The target, a homeobox-leucine zipper protein from malvids (possibly a single domain of it): MEKKKRLTSEQLDSLESSFQEEIKLDPDRKMKLARELGLQPRQVAVWFQNRRARWKAKQLERLYDSLKLEFDAVSREKQKLQDEVS

The starting binder, a 123-residue nanobody: QVQLQESGGGLVQAGGSLRLSCTASGRTDNINLMGWFRQAPGKDREFVAAISGSGRSTDNAGSVKGRFTISRDNAKNTVYLQMNSLKPEDTAVYYCAAEVPRGSGGYDYDYYWGQGTQVTVSS

Computed backbone of the complex, before any changes:
Amino acid sequence: MEKKKRLTSEQLDSLESSFQEEIKLDPDRKMKLARELGLQPRQVAVWFQNRRARWKAKQLERLYDSLKLEFDAVSREKQKLQDEVS
Amino acid sequence: QVQLQESGGGLVQAGGSLRLSCTASGRTDNINLMGWFRQAPGKDREFVAAISGSGRSTDNAGSVKGRFTISRDNAKNTVYLQMNSLKPEDTAVYYCAAEVPRGSGGYDYDYYWGQGTQVTVSS
Repeated sequence: MEKKKRLTSEQLDSLESSFQEEIKLDPDRKMKLARELGLQPRQVAVWFQNRRARWKAKQLERLYDSLKLEFDAVSREKQKLQDEVS
Repeated sequence: QVQLQESGGGLVQAGGSLRLSCTASGRTDNINLMGWFRQAPGKDREFVAAISGSGRSTDNAGSVKGRFTISRDNAKNTVYLQMNSLKPEDTAVYYCAAEVPRGSGGYDYDYYWGQGTQVTVSS
């Protein structure tokens, strides 16, 4: 299985700008981007799918971290109040 | 720094509808991707819907496709989730989420979410 080349910074910038404009990729935009960037249409489609997946995964991670921080802060305040009573 | 505040949650019977709102405040001039996530009690958090910075393009999880519609009013820095044909399985805390580019330089983003709004769908 031959390994594909990594995307250049210019290709990534263009893909990211296009994604920020529209997160879904219709067939005409896919073909246009592929031509402009020297990529195959499948490479463009996979990049968009992966970019959406990364956003979802990152938001889920951040939500967990925020809830944990809030829980830890409440736990410390509860312990402080318990110590002051005792 | 961006703060997100959800509203519109509540109790509704199966088959009913609710509309959630999420308003961003603080430094809001550079908010890009926004969306909704949810967590039911005892279940994993899951993606619900996303909308592009322009508001022209959306993505929905398969479980809510055709029933939920995300929309955005950039003048008000508000994103909406219209939820129709609600099912008991939609019962969850719904969290608004936002992606903001972090300054100049390569594809770094800050991620924000609200405190959540409870949606309860009774059978």

The site was mostly helical. One side held the target's acidic Asp13, Glu16 and Glu21, followed by a loop from Glu22 to Lys24. The other held its basic Arg51, Arg52 and Lys56, along with Trp55, Gln59, Leu60 and Leu63. All structures and binding outcomes here were computed, not measured. Numbering is sequential along each chain, with no antibody scheme, and "the reference" means the best design at that point.

With Y107L, the predicted association with the target seemed to hold. In CDR3, Tyr107 had rested against the target's Leu12, Asp13 and Glu16 and hydrogen-bonded to Asp13, whereas leucine made no lasting contact. Since losing all that cost little, the tyrosine was probably contributing less than its contacts suggested. The starting design remained the reference.

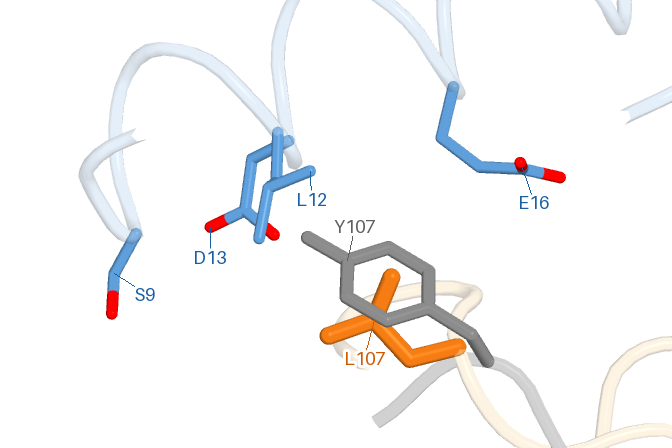
Y107L near the target's Leu12, Asp13 and Glu16, with the old side chain in gray, the new one in orange and target residues in blue. Dashes in these pictures mark polar contacts in a single prediction; some don't hold up in repeat predictions, and the text doesn't count them.

The binder was next changed by D59Y, and what followed was impaired predicted binding. Asp59 in CDR2 had formed salt bridges with the target's Arg52 and Lys56 while touching Lys24. The variant could not be placed reliably and was dropped. A bulky, neutral ring was presumably a poor substitute for a carboxylate among these positive charges.

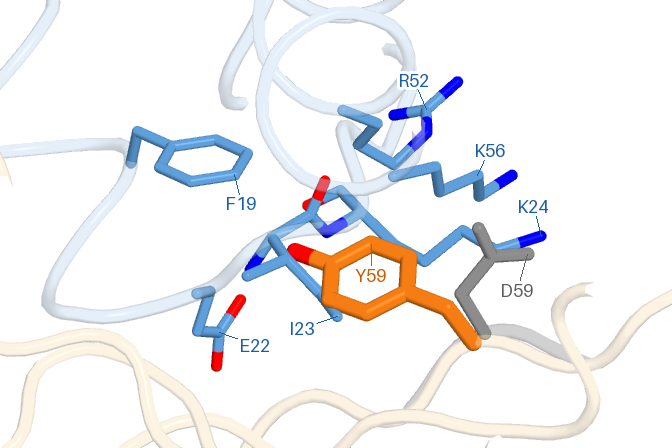
D59Y laid onto the earlier design's pose, beside the target's Lys24, Arg52 and Lys56.

For Y109F, the computed call was no difference. Removing the hydroxyl from this CDR3 residue removed its hydrogen bond to the target's Glu16, but the ring still lay against Arg51, and the binder's Tyr95 picked up a contact with target Leu67. The hydrogen bond looked dispensable, though the reference kept its tyrosine.

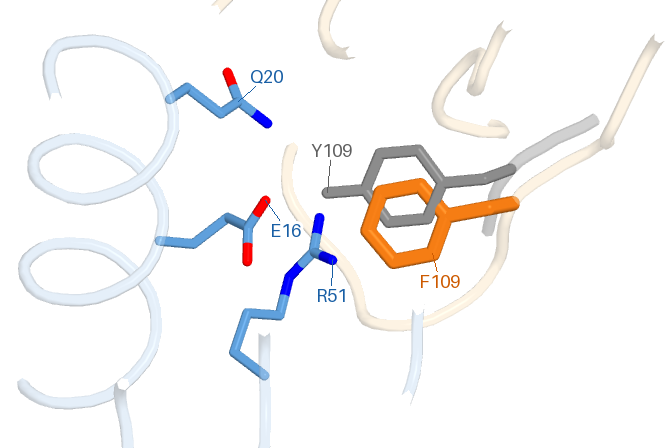
Y109F with the target's Glu16, Gln20 and Arg51.

The modelled effect of L33Q on binding was neutral. Like leucine, glutamine at this CDR1 position nestled against the target's hydrophobic Phe19, Ile23 and Trp55, suggesting that the patch could accept a polar, uncharged residue of similar size. Framework contacts with the target's Lys56, Leu63 and Tyr64 thinned, and the edit was not kept.

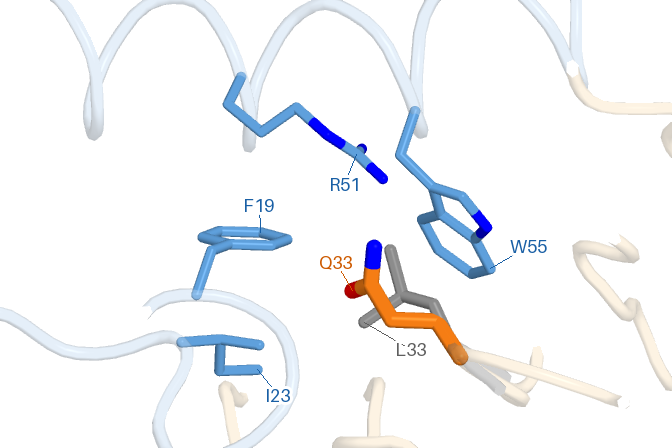
L33Q with the target's Phe19, Ile23 and Trp55.

With Y107R, the predicted association seemed to improve. Arginine preserved the tyrosine's contacts with the target's Leu12 and Glu16 and replaced the hydrogen bonds to Asp13 with a salt bridge. Leucine had made no difference here, so the likely benefit was a positive charge on a side chain long enough to reach the acidic helix face. This variant became the reference.

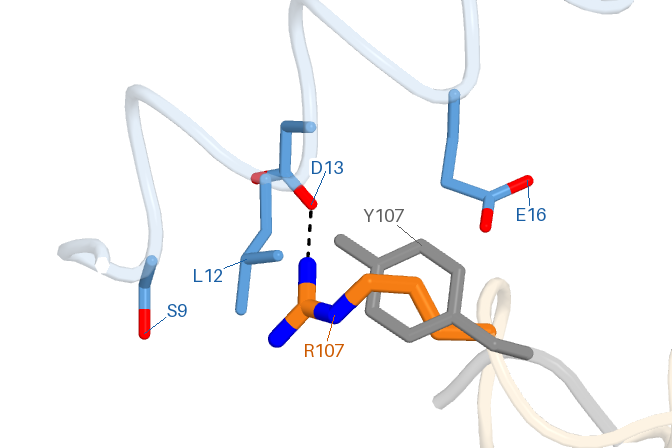
Y107R with the target's Leu12, Asp13 and Glu16.

A50F/E99Y came next, and severe impairment of predicted binding followed. Ala50 in CDR2 and Glu99 in CDR3 had both touched the target's Trp55, and Glu99 had also paired with its Arg51. No dependable pose emerged, and the pair was discarded. The new rings may have crowded Trp55, or the lost salt bridge may have mattered, but the variant could not separate these causes.

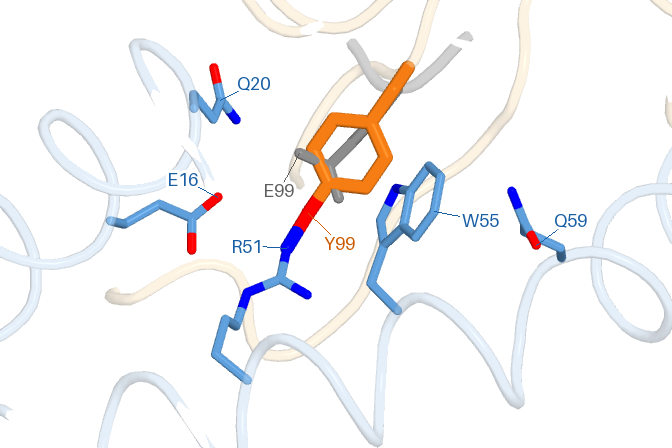
E99Y with the target's Glu16, Arg51, Trp55 and Gln59.

For L33R/A50V, the computed call was far worse. Both original side chains had leaned on the target's Trp55, and the variant's placement was uncertain. Arginine brought length and charge to a hydrophobic patch near the target's Arg51, while valine added branching where only a methyl had been. Either could have spoiled the fit, and neither was kept.

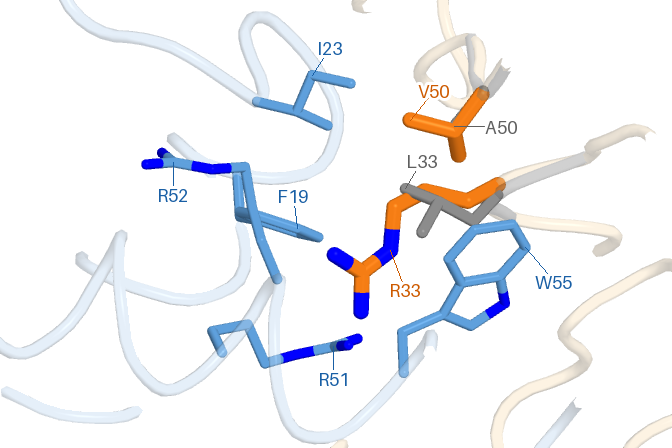
L33R/A50V laid onto the earlier design's pose, near the target's Phe19, Ile23, Arg51 and Trp55.

The predicted effect of S57M/T58I was strongly detrimental. In CDR2, Ser57 had sat against the target's Glu22 and hydrogen-bonded to the backbone of Ile23 and Lys24, while the binder's Thr58 only grazed that loop. The variant had no trustworthy pose and was set aside. Losing a small hydroxyl side chain so close to the target backbone was a plausible cause, although isoleucine may have contributed.

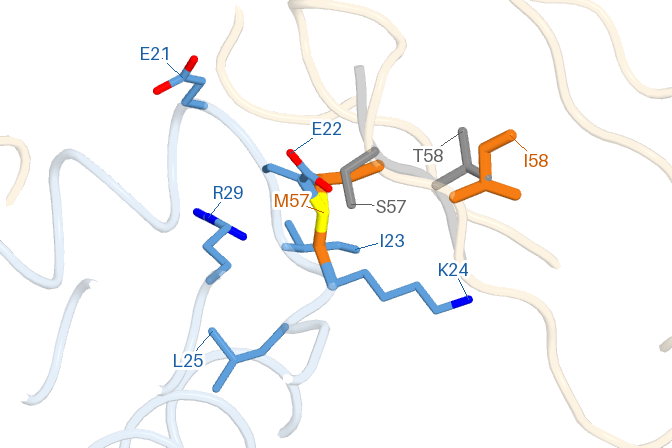
S57M/T58I with the target's Glu22, Ile23 and Lys24.

With L33I/G53A, the modelled association seemed to strengthen. Ile33 covered the same target residues as leucine had: Phe19, Ile23 and Trp55. Ala53 in CDR2 kept glycine's backbone hydrogen bond with the target's Gln20 and added packing against it, while a hydrogen bond from binder Tyr109 to target Arg51 disappeared. A snugger fit or a less flexible CDR2 could explain the gain, but neither edit was tested alone. Both entered the reference.

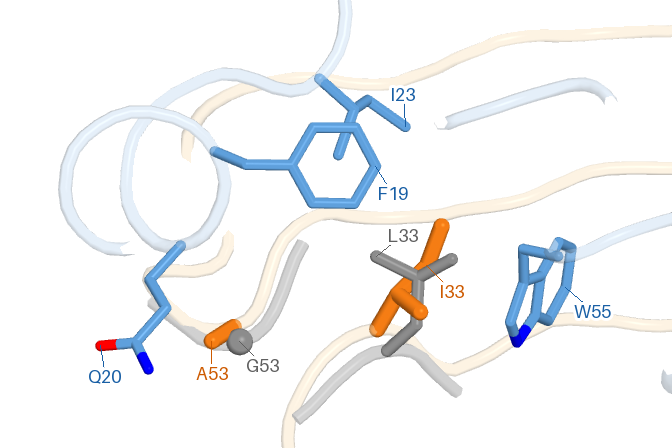
L33I/G53A with the target's Phe19, Gln20, Ile23 and Trp55.

The binder was then changed by Y112R, with no net effect on predicted binding. Tyrosine and arginine at this CDR3 position both merely brushed the target's Gln59, so the new charge apparently had no partner. The reference stayed as it was.

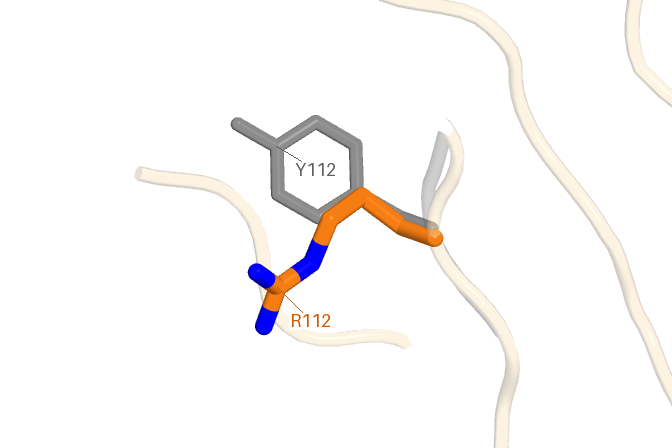
Y112R, with no target residue close enough to be drawn.

For A53W/R107E, the computed call was much worse. Glu107 lost arginine's salt bridge to the target's Asp13 and its packing with Leu12 and Glu16, as might be expected of an acid facing acids. Trp53 kept the backbone bond to target Gln20 but leaned on Glu21, and the binder's Ser54 lost its bond to the former and its packing with the latter. With both loops disturbed, the blame could not be assigned, and both edits were dropped.

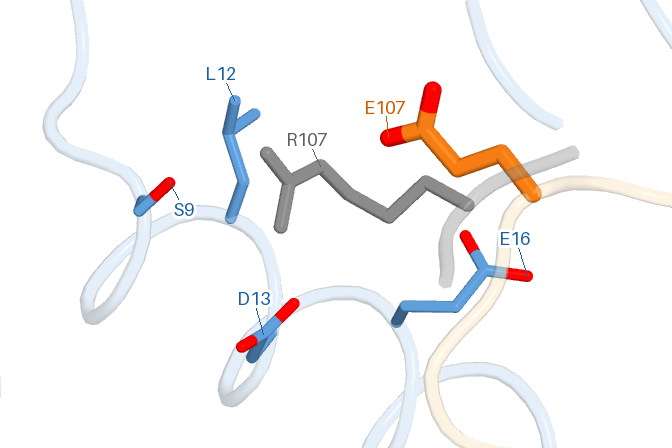
R107E with the target's Leu12, Asp13 and Glu16.

The effect of P101R on predicted binding was favorable. Pro101 in CDR3 had made no persistent contact, and arginine only just reached the target's Gln20. In the framework, Trp113 traded target Arg62 for Leu60, and Phe37 lost touch with target Gln59. These contacts did not really explain the gain, which might have come from a freer loop or extra positive charge near the acidic helix. The edit was carried into the reference.

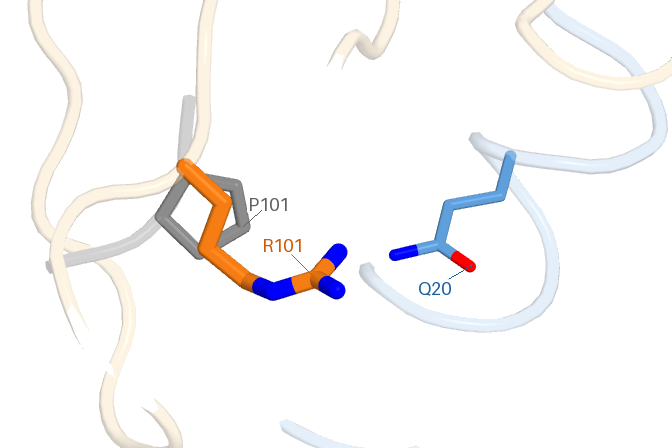
P101R with the target's Gln20.

With D59L, the predicted association seemed to deteriorate sharply. In the reference, Asp59 formed salt bridges with the target's Lys24, Arg52 and Lys56, whereas the leucine variant found no convincing pose. Leucine is much closer to aspartate in size than tyrosine is, so the two setbacks together pointed more to lost charge than to bulk. Aspartate stayed.

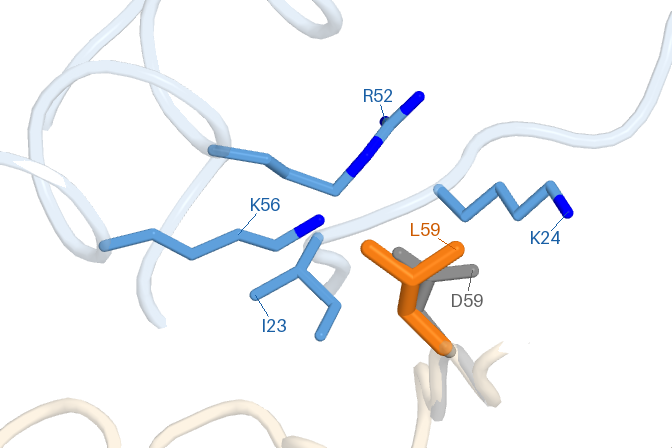
D59L laid onto the earlier design's pose, beside the target's Lys24, Arg52 and Lys56.

Changing the binder by S57E led to a large impairment in computed binding. The variant could not be positioned with confidence and was discarded. Glutamate is longer than serine, lacks its donor hydroxyl and would bring a negative charge near the target's Glu21 and Glu22. Together with the earlier methionine-containing variant, this suggested that the target loop suited a small hydrogen-bonding partner.

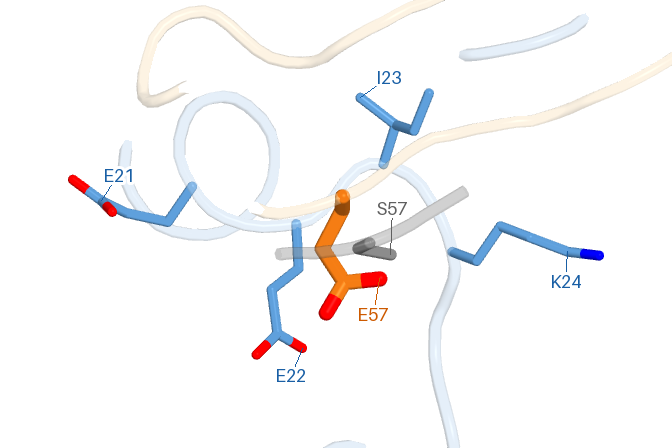
S57E with the target's Glu21, Glu22, Ile23 and Lys24.

For I33P, the predicted call was far worse. Proline still touched the target's Phe19, Ile23 and Trp55, but neighboring contacts shifted. The binder's Ala53 lost both its backbone bond and its packing with target Gln20, and binder Ser52 switched its hydrogen bond from target Glu21 to Glu22. A new bond from binder Asn32 to the backbone of target Phe19 evidently did not compensate. Proline's constrained backbone may have unsettled CDR1 and the adjoining CDR2, and isoleucine was retained.

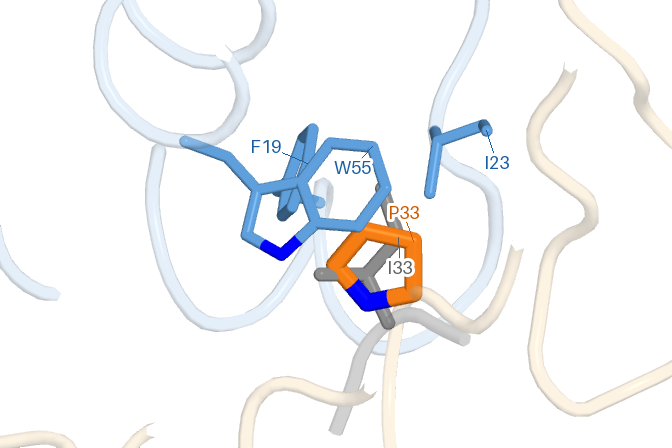
I33P with the target's Phe19, Ile23 and Trp55.

The modelled effect of A98D/Y112W was heavily detrimental. The edited CDR3 positions showed little change, as Asp98 kept the backbone hydrogen bond to the target's Gln59 and Trp112 only skimmed that residue. However, the binder's Trp113 lost its hydrogen bond to target Gln59 and its contact with Leu60, and binder Glu99 ended up near the like-charged target Glu16. The damage therefore looked indirect and could have come from either edit. Neither was kept.

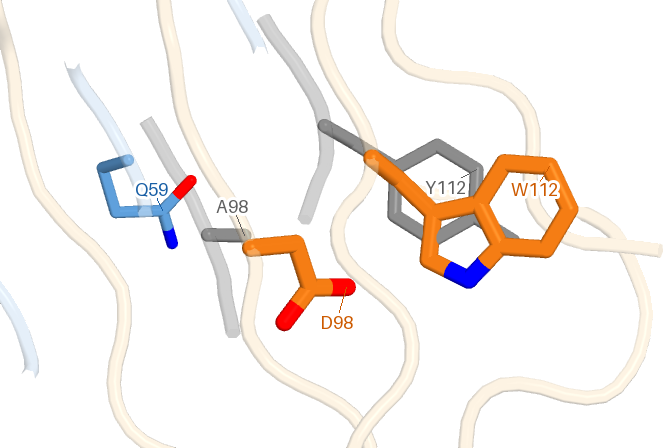
A98D/Y112W with the target's Gln59.

With R102G, the predicted association seemed to weaken. Neither residue at this CDR3 position held a stable contact with the target, and a regained contact between binder Phe37 and target Gln59 offered no explanation. Glycine may have loosened the loop or removed a helpful long-range attraction. The reference kept Arg102.

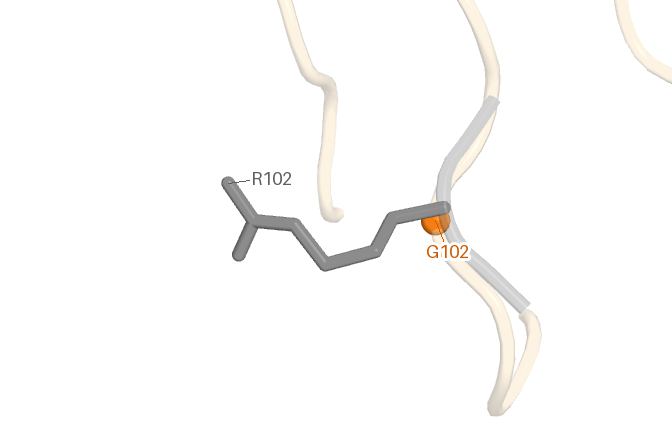
R102G, with no target residue near enough to be drawn.

The binder was changed by D59Y/Y111N, and what followed was a steep loss of predicted binding, with no reliable pose. Besides removing the Asp59 salt bridges, the pair took away a CDR3 ring that had lain across the target's Trp55, Lys58, Gln59 and Arg62. D59Y alone had already hurt an earlier reference, so the share due to Y111N remained uncertain. Both edits were dropped.

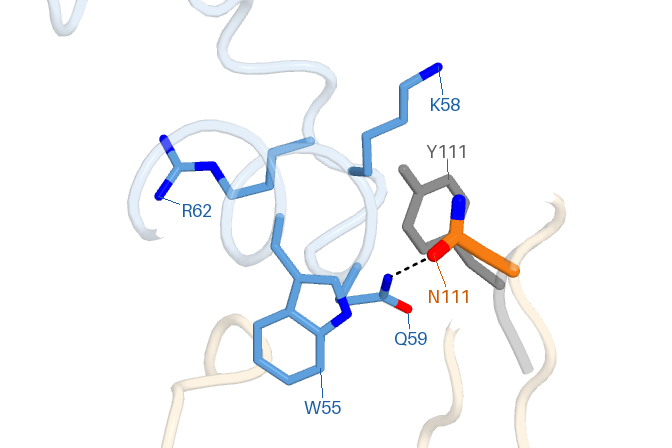
Y111N with the target's Trp55, Lys58, Gln59 and Arg62.

The best design overall carried L33I/G53A/P101R/Y107R. It was predicted to bind far better than the start, and its interface was modelled with confidence.

Its sequence: QVQLQESGGGLVQAGGSLRLSCTASGRTDNINIMGWFRQAPGKDREFVAAISASGRSTDNAGSVKGRFTISRDNAKNTVYLQMNSLKPEDTAVYYCAAEVRRGSGGRDYDYYWGQGTQVTVSS

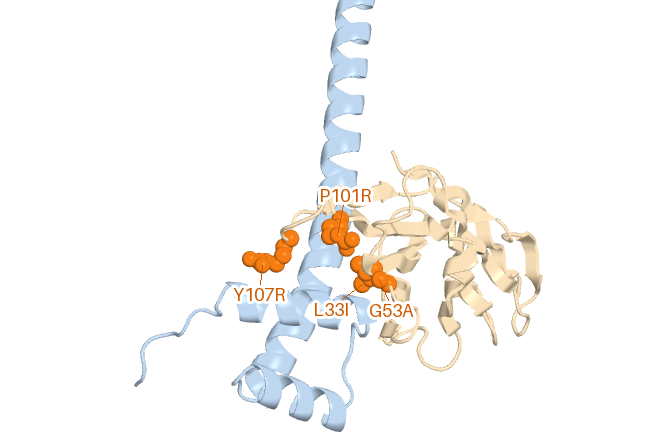
The whole final complex, with the target in pale blue, the binder in pale orange and the side chains that differ from the start as orange spheres.

For this target, the predictions favored matching charge locally. That meant arginine at binder position 107, facing the target's Asp13 and Glu16, and aspartate at binder position 59, among the target's Lys24, Arg52 and Lys56. Arginines at binder positions 101 and 102 were also preferred, for reasons the contacts left open, while one at 112 added nothing.

Around the target's Trp55, the favored binder had a medium-sized uncharged residue at 33, a small Ala50, an aromatic Tyr111 and a Glu99 that paired with target Arg51, although the last three were only changed in combinations. Framework residues Phe37, Phe47 and Trp113 covered the same target helix and were never edited. Along the target's Gln20 to Lys24, the models favored compact CDR2 residues that hydrogen-bonded to the backbone, notably Ser57, together with Ala53, which arrived alongside Ile33.

The predictions argued against replacing the binder's Asp59 with a hydrophobic residue, and against glutamate at 57, proline at 33 and glycine at 102. More tentatively, since the evidence came from paired edits, they also disfavored an acid at 107 and added bulk around the target's Trp55.